The target is the ferredoxin subunit of nitrite reductase and ring-hydroxylating dioxygenase, from Halobacteria.

Here is its sequence: MDGTRLTTVETVHENRSWLFTVRDQYGEPDEAILVPCEEGVEAWINRCTHEAQRLDTGRGVAMRDGQLICPKHGSMFDSCSGYCDNGEAADTTLPAVDVTVEDGVVYLTDDGFSFASEGEIDDEDEDDGPSSTSHIGF

And here is our starting minibinder, 66 residues long: SLSLAEQRAMIVAMLRWVHRQIVEAELALAQARQQGDQQAAEQAERDAEFYRRLKRFLRFIQYALQ

Predicted starting complex, target first:
């Protein structure tokens, strides 16, 4: 598989979200989340389109009926399409991160990003060193 | 002619549909590999690649509509 292994589909469905840090083409870190979409997963940049409010604040993302709920003003984004049809963020779409599933394992396959670490941005993600947040069981 | 709202709704529906096609192809690939069926595996890989490209196009259209 051509991509960095992130997690499993099962883990995303069990936890309802999986937060991770990526780097763009310029090396700048950004947060992304994996969320369930029906039987699969989708990945989005971890920012509400209205005021860049983090959707997952490090404590999981609020979800209801396949919708991601922005904690600031309650805009709801469809987990499958990233589209918001109401509220303060109406008629906008979350920036997508391309992922691919193989044998139940989720891989980062977006040429615009590289994987930095599991979890939210921290000072170690600003360095080129190895991640210090390794977890047994990925 | 379709309104902007109708165009957005259509793209959202198409994205949901293409997501299902990708998931089906990924599952078919896993099954074909488990069964040692190389022809089925190659077909599933082609299907997944086709729908991933279609998904990227639909996402491009989606962002153009916001």
């Amino acid at each position: 598989m051509d991509g960095t292994r992130l997690t499993t589909v099962e883990t995303v469905h069990e936890n309802r979200s999986w937060l991770f840090t990526v780097r763009d083409q310029y090396g700048e870190p950004d947060e992304a989340i994996l969320v369930p979409c029906e039987e699969g997963v989708e990945a989005w940049i971890n920012r509400c389109t209205h005021e860049a409010q983090r959707l997952d604040t490090g404590r999981g993302v609020a979800m209801r009926d396949g919708q991601l709920i922005c904690p600031k003003h309650g805009s709801m984004f469809d987990s499958c399409s990233g589209y918001c049809d109401n509220g303060e963020a109406a008629d906008t779409t979350l920036p997508a991160v391309d992922v691919t599933v193989e044998d139940g394992v989720v891989y980062l396959t977006d040429d615009g990003f590289s994987f930095a670490s599991e979890g939210e941005i921290d000072d170690e993600d600003e360095d080129d060193g190895p991640s210090s947040t390794s977890h047994i069981g990925f | 002619s379709l309104s902007l709202a109708e165009q957005r709704a259509m793209i959202v529906a198409m994205l949901r549909w293409v997501h299902r096609q990708i998931v089906e192809a990924e599952l078919a690939l896993a099954q074909a590999r488990q069964q040692g069926d190389q022809q089925a595996a190659e077909q599933a890989e082609r299907d997944a690649e086709f729908y991933r490209r279609l998904k990227r196009f639909l996402r491009f259209i989606q962002y153009a509509l916001q």

Every structure and every verdict on binding that follows is a computed prediction, not a measurement.

We begin with four binder mutations at once: L to F at position 15, R to L at 33, R to V at 56 and R to L at 59. Together they appear to impair predicted binding severely. In the starting design, L15 rests against the target's S81, R33 forms a salt bridge with its E102, R56 grazes its D98, and R59 pairs with its E42 while leaning on W44 and A96. The variant cannot be placed on the target with any confidence. Removing positive charges that face acidic residues is a likely cause, though we can't single out one mutation. The starting sequence remains our working design, the best so far and the one we build on.

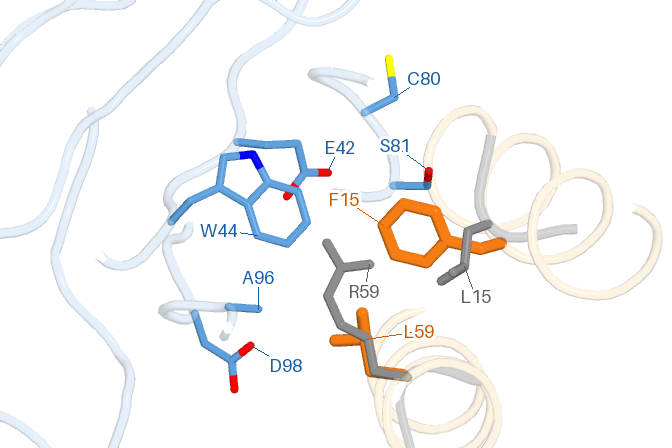
R to L at position 59 and L to F at 15, overlaid on the earlier pose near target E42, W44, S81 and A96, with old side chains gray, new ones orange and target residues blue. Only one of the repeated predictions is pictured each time, with dashes for its possible hydrogen bonds; the text follows the consensus of the predictions, so the two can differ.

Next comes R to F at position 8, in the binder's first helix. The summary for this mutation is a predicted setback. R8 lies against the target's Y83 and D91 and makes a salt bridge with the aspartate. Phenylalanine keeps the contact with Y83 but loses D91. Elsewhere, binder V23 meets target E39 and binder Q62 gains a hydrogen bond to target T93, without making up the difference. It seems that a ring can stand in for arginine against a tyrosine, but that this site also rewards the charge. We keep R8.

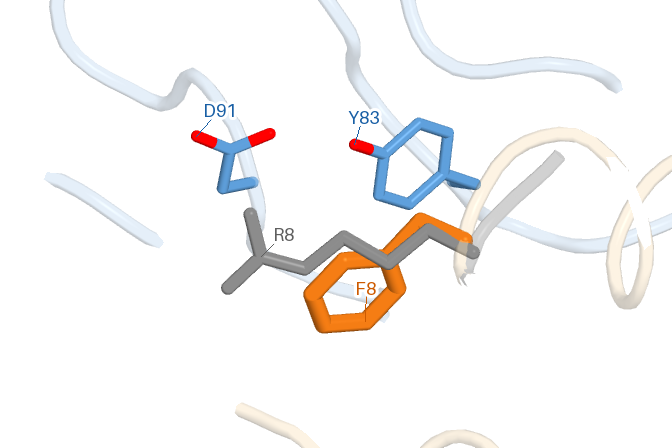
R to F at position 8, beside target Y83 and D91.

Now take Q to K at position 62, in the second helix. As a result of this mutation, predicted affinity decreases sharply. Q62 hydrogen-bonds to the backbone of the target's S81 and sits against its T93, and with lysine no reliable complex emerges. You might expect an acidic target to welcome another positive charge, but the partners here are uncharged, and a neutral amide probably suits them better. The glutamine stays.

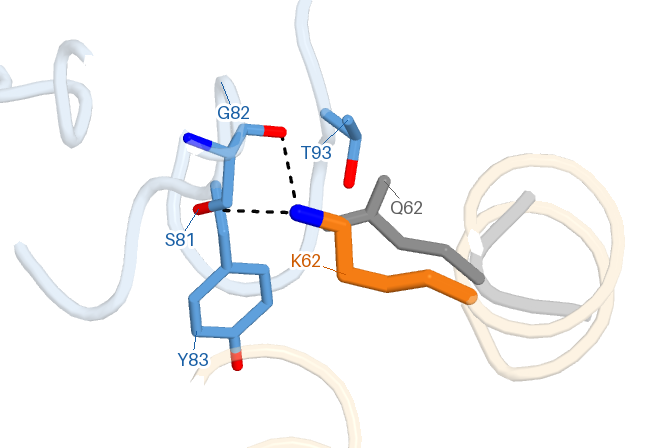
Q to K at position 62, with target S81, G82, Y83 and T93.

On the same helix, we try E to A at position 49. This substitution greatly reduces modelled affinity for the target. E49 has no consistent contact with the target, yet the alanine variant has no dependable bound arrangement. The contacts don't explain this result. The glutamate might support the binder's own structure, but that is a guess, and we leave the working design as it is.

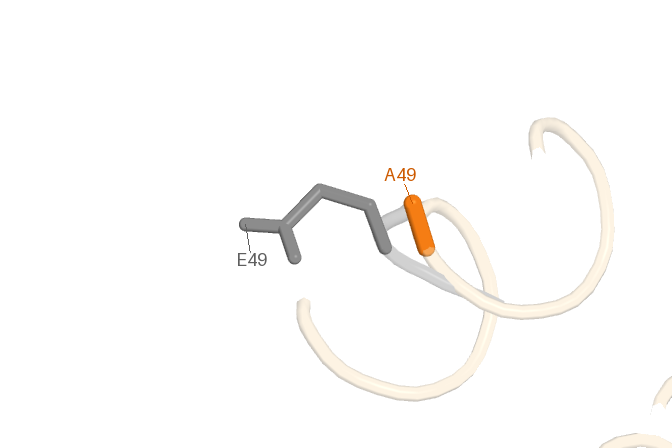
E to A at position 49, with no target residue near enough to show.

The next variant combines L to R at position 15, H to Y at 19, R to N at 56 and R to I at 59. These mutations appear to impair computed binding badly. In the working design, H19 nestles among the target's C37, G40, V41 and E42, hydrogen-bonding to the C37 backbone and to E42. The variant replaces that histidine along with the leucine on target S81, the arginine near D98 and the arginine paired with E42, and its position on the target becomes uncertain. Tyrosine may be too bulky for the histidine's niche, and isoleucine cannot form a salt bridge, but these effects can't be separated. We take none of the four forward.

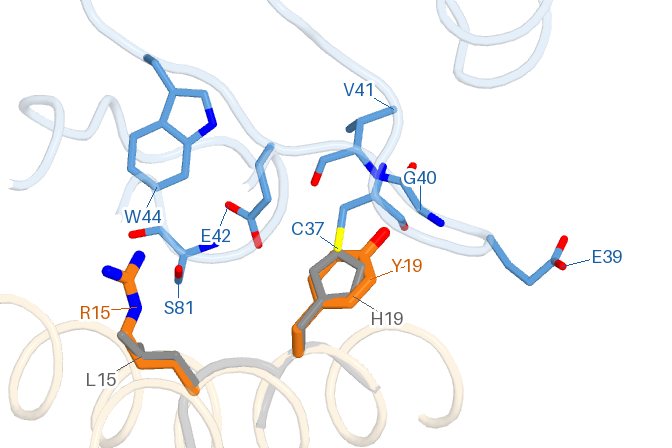
H to Y at position 19 and L to R at 15, overlaid on the earlier pose near target C37, G40, V41, E42 and S81.

What about A to S at position 30, in the first helix? In summary, it is a predicted improvement. Alanine only brushes D103, in a loop of the target, whereas serine forms a hydrogen bond with it. A hydroxyl adds very little bulk and gives the carboxylate a donor, which plausibly accounts for the gain. S30 joins the working design.

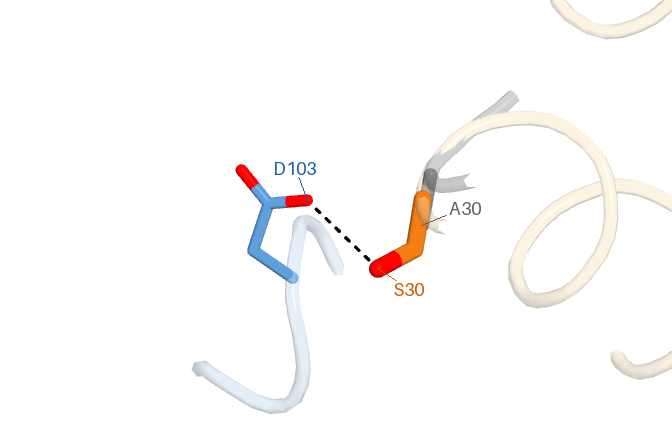
A to S at position 30, next to target D103.

To that design we add A to R at position 9, also in the first helix. As a result, predicted affinity increases. Neither the alanine nor the arginine holds a steady contact with the target, so no direct interaction explains the change. Longer-range attraction to an acidic protein is one possibility. The working design now carries R9 and S30.

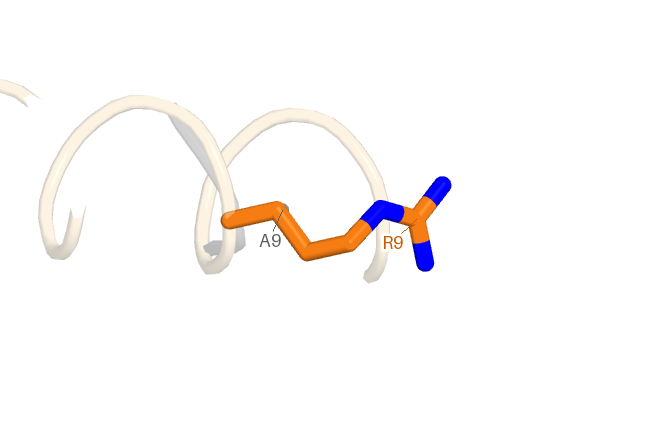
A to R at position 9, with no target residue close enough to draw.

On this new background we return to R to F at position 8. The substitution strongly reduces predicted affinity for the target. As before, phenylalanine stays against the target's Y83 and gives up D91, salt bridge included, while binder Q62 picks up a hydrogen bond to target T93. Seeing the same trade on two backgrounds strengthens the inference that the pairing with D91 matters. R8 stays again.

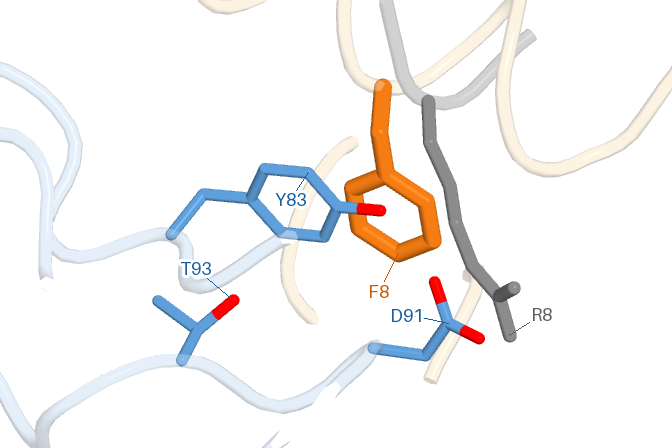
R to F at position 8, with target Y83, D91 and T93.

We move to the binder's C-terminal residue for Q to M at position 66. This mutation appears to impair modelled binding substantially. Q66 lies along the target's T92 and hydrogen-bonds to both the backbone and the side chain of T93. Methionine touches both threonines but makes no hydrogen bond, and a new contact between binder R52 and target T100 doesn't compensate. This target loop apparently needs a polar partner, so we retain the glutamine.

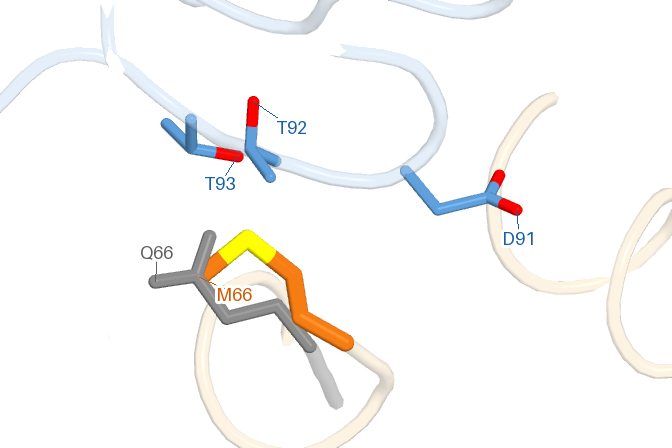
Q to M at position 66, alongside target D91, T92 and T93.

Here is another group: S to N at position 1, W to F at 17, K to R at 55 and F to R at 60. The summary for this set is a predicted improvement. K55 already forms a salt bridge with the target's E42. Arginine preserves it and adds a hydrogen bond to the backbone of target V99, as its broad guanidinium group is well suited to do. Positions 1, 17 and 60 make no lasting target contact before or after.

The surroundings shift too. Binder R52 settles against target T100, binder R59 leaves target W44, and binder Y63 loses its contact with target T93 and its hydrogen bond to the L94 backbone. R55 is the most visible candidate for the gain, but no variant isolates it. All four mutations enter the working design.

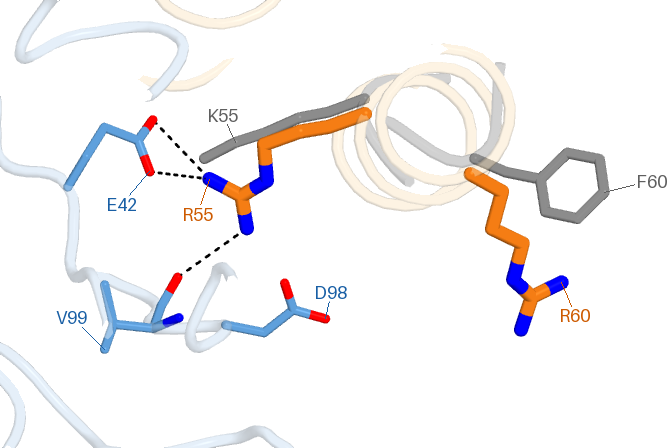
K to R at position 55 and F to R at 60, with target E42, D98 and V99.

Back in the first helix, we try H to M at position 19. As a result of this mutation, expected affinity decreases steeply. H19 fits against the target's C37, G40 and E42, with hydrogen bonds to the C37 backbone and to E42. A methionine side chain can reproduce neither those bonds nor the flat ring, and the variant finds no convincing placement. With the histidine changed on its own, we have better grounds to regard it as an anchor, and we keep it.

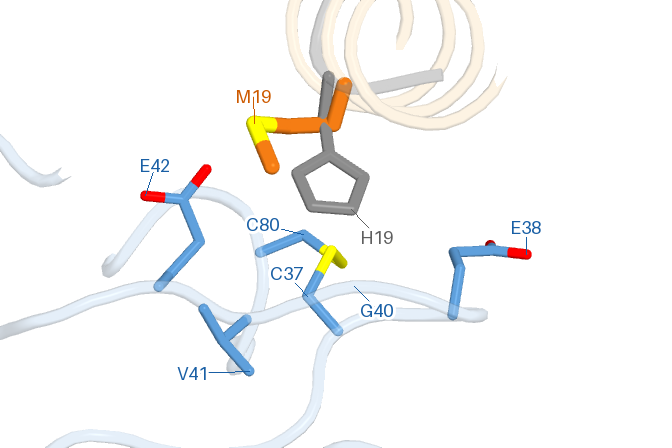
H to M at position 19, among target C37, G40, V41 and E42.

Now we change four positions along that helix: R to V at position 8, E to D at 26, S to Y at 30 and R to L at 33. These substitutions greatly reduce computed affinity for the target. In the working design, R8 and R33 pair with the target's D91 and E102, E26 rests on its V101 and hydrogen-bonds to that backbone, and S30 bonds to its D103. The variant yields no trustworthy complex. Lost charges, a shorter reach at 26 and crowding at 30 could each contribute. We set the whole group aside.

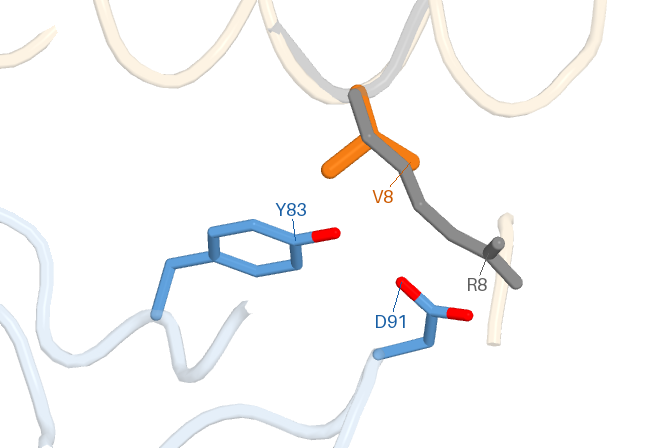
R to V at position 8, overlaid on the earlier pose beside target Y83 and D91.

At the C-terminus again, we try Q to R at position 66. This mutation appears to impair predicted binding severely. In the current working design, Q66 contacts the target's T92 and hydrogen-bonds to the T93 backbone. Arginine gives up both and merely skims target D91, while binder R16 loses its close packing against target E38. Since methionine and arginine both fall short, the likely requirement is a polar group at about glutamine's reach. Q66 remains.

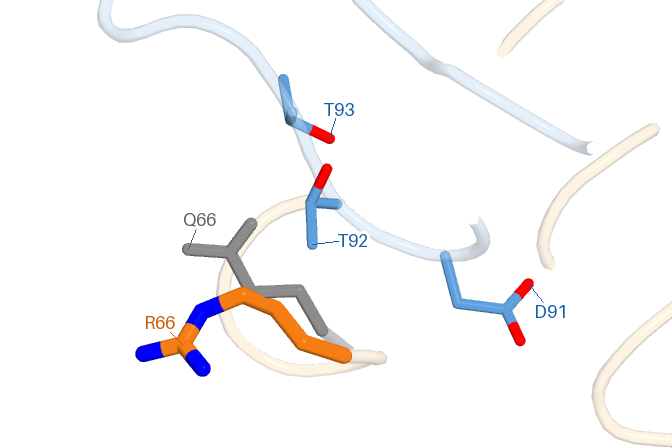
Q to R at position 66, near target D91, T92 and T93.

The next variant carries R to H at position 8, L to M at 15, R to Q at 16 and R to Y at 52. In summary, it is a large predicted setback. Before the change, R16 forms salt bridges with the target's E38 and D78 and lies against its C80. R8 engages target Y83 and D91, L15 touches target S81, and R52 touches target T100. Afterwards, there is no well-defined binding mode. Losing arginines that face acidic partners is again a reasonable explanation, though we can't apportion the damage. The working design is unchanged.

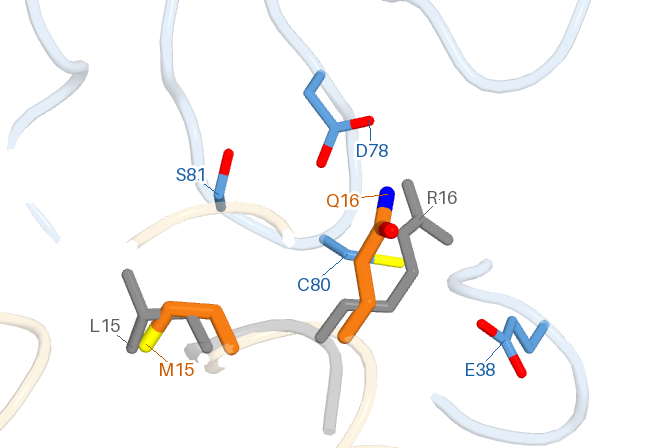
R to Q at position 16 and L to M at 15, with target E38, D78, C80 and S81.

Consider now H to R at position 19. As a result of this mutation, modelled affinity decreases by a wide margin. Locally the arginine looks attractive: it keeps the hydrogen bond to the target's C37 backbone, lies against C37 and C80, and forms salt bridges with E38 and E42. But it lacks histidine's snug contact with target G40 and E42. Farther off, binder R8 no longer rests on target Y83 and D91, and binder V12 leaves target S81, although binder Q66 gains contact with target T93. The longer side chain may be nudging the helix out of position. Taken with the methionine result, this suggests that shape matters here as well as hydrogen bonding, and H19 stays.

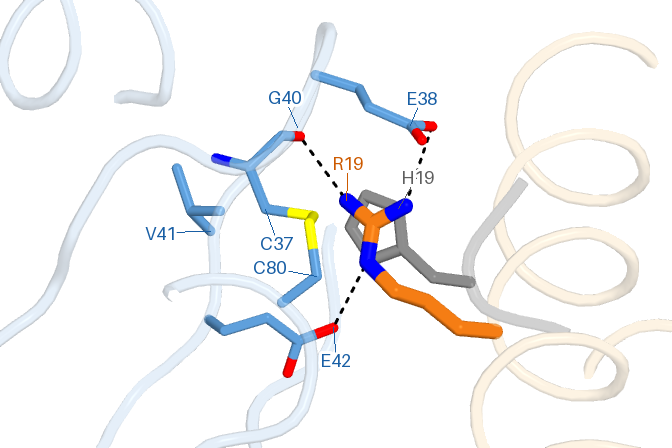
H to R at position 19, among target C37, E38, G40, E42 and C80.

Then we have R to Q at position 33. This substitution markedly reduces predicted affinity for the target. R33 forms a salt bridge with the target's E102, which glutamine scarcely reaches. Glutamine is still polar, but it is shorter and uncharged, so the position seems to need arginine's charge, its length or both. We keep R33.

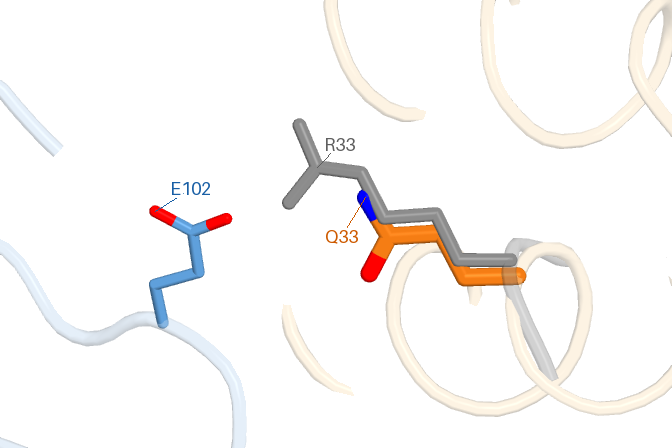
R to Q at position 33, opposite target E102.

The best design overall is therefore the one with A to S at position 30, A to R at 9, and the jointly introduced S to N at 1, W to F at 17, K to R at 55 and F to R at 60. It is predicted to bind far better than the starting design, and its interface is modelled with confidence.

Here is its sequence: NLSLAEQRRMIVAMLRFVHRQIVEAELALSQARQQGDQQAAEQAERDAEFYRRLRRFLRRIQYALQ

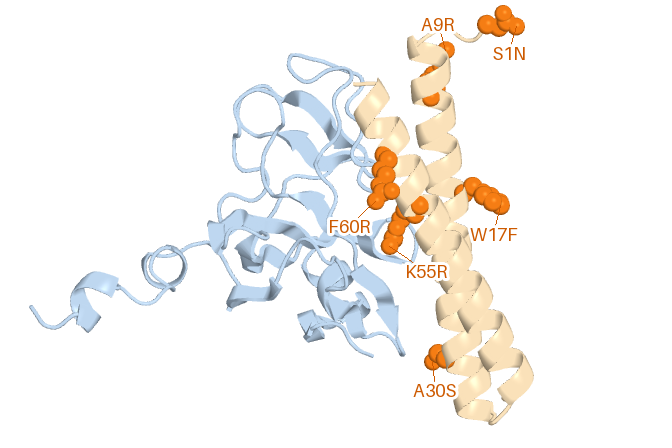
The whole final complex, with the target pale blue, the binder pale orange and the side chains that differ from the start as orange spheres.

So what does this target want from a binder? The predictions favor arginines placed opposite its acidic residues. On the binder's first helix, R8 meets target D91, R16 meets E38 and D78, R20 meets E38, and R33 meets E102. On the second, R55 meets target E42 and the V99 backbone, R56 meets D98, and R59 meets both E42 and D98. Single mutations support the arginines at 8 and 33, while the case for the others rests on modelled contacts or grouped changes.

Among those charges, the predictions favor polar side chains of a particular size: histidine at binder position 19 for target C37 and E42, serine at 30 for D103, and glutamines at 62 and 66 for the backbones of S81 and T93. Binder E26 engages target V101, and binder V12 and L15 supply nonpolar contact around target S81. Away from the interface, R9 and E49 are preferred to alanine for reasons the contacts don't reveal.

What the predictions disfavor is trading a paired arginine for a neutral side chain, replacing a hydrogen-bonding residue with methionine, or putting a long, positive side chain at 19, 62 or 66. Acidic as this target is, added charge is not predicted to make up for a polar contact that already fits.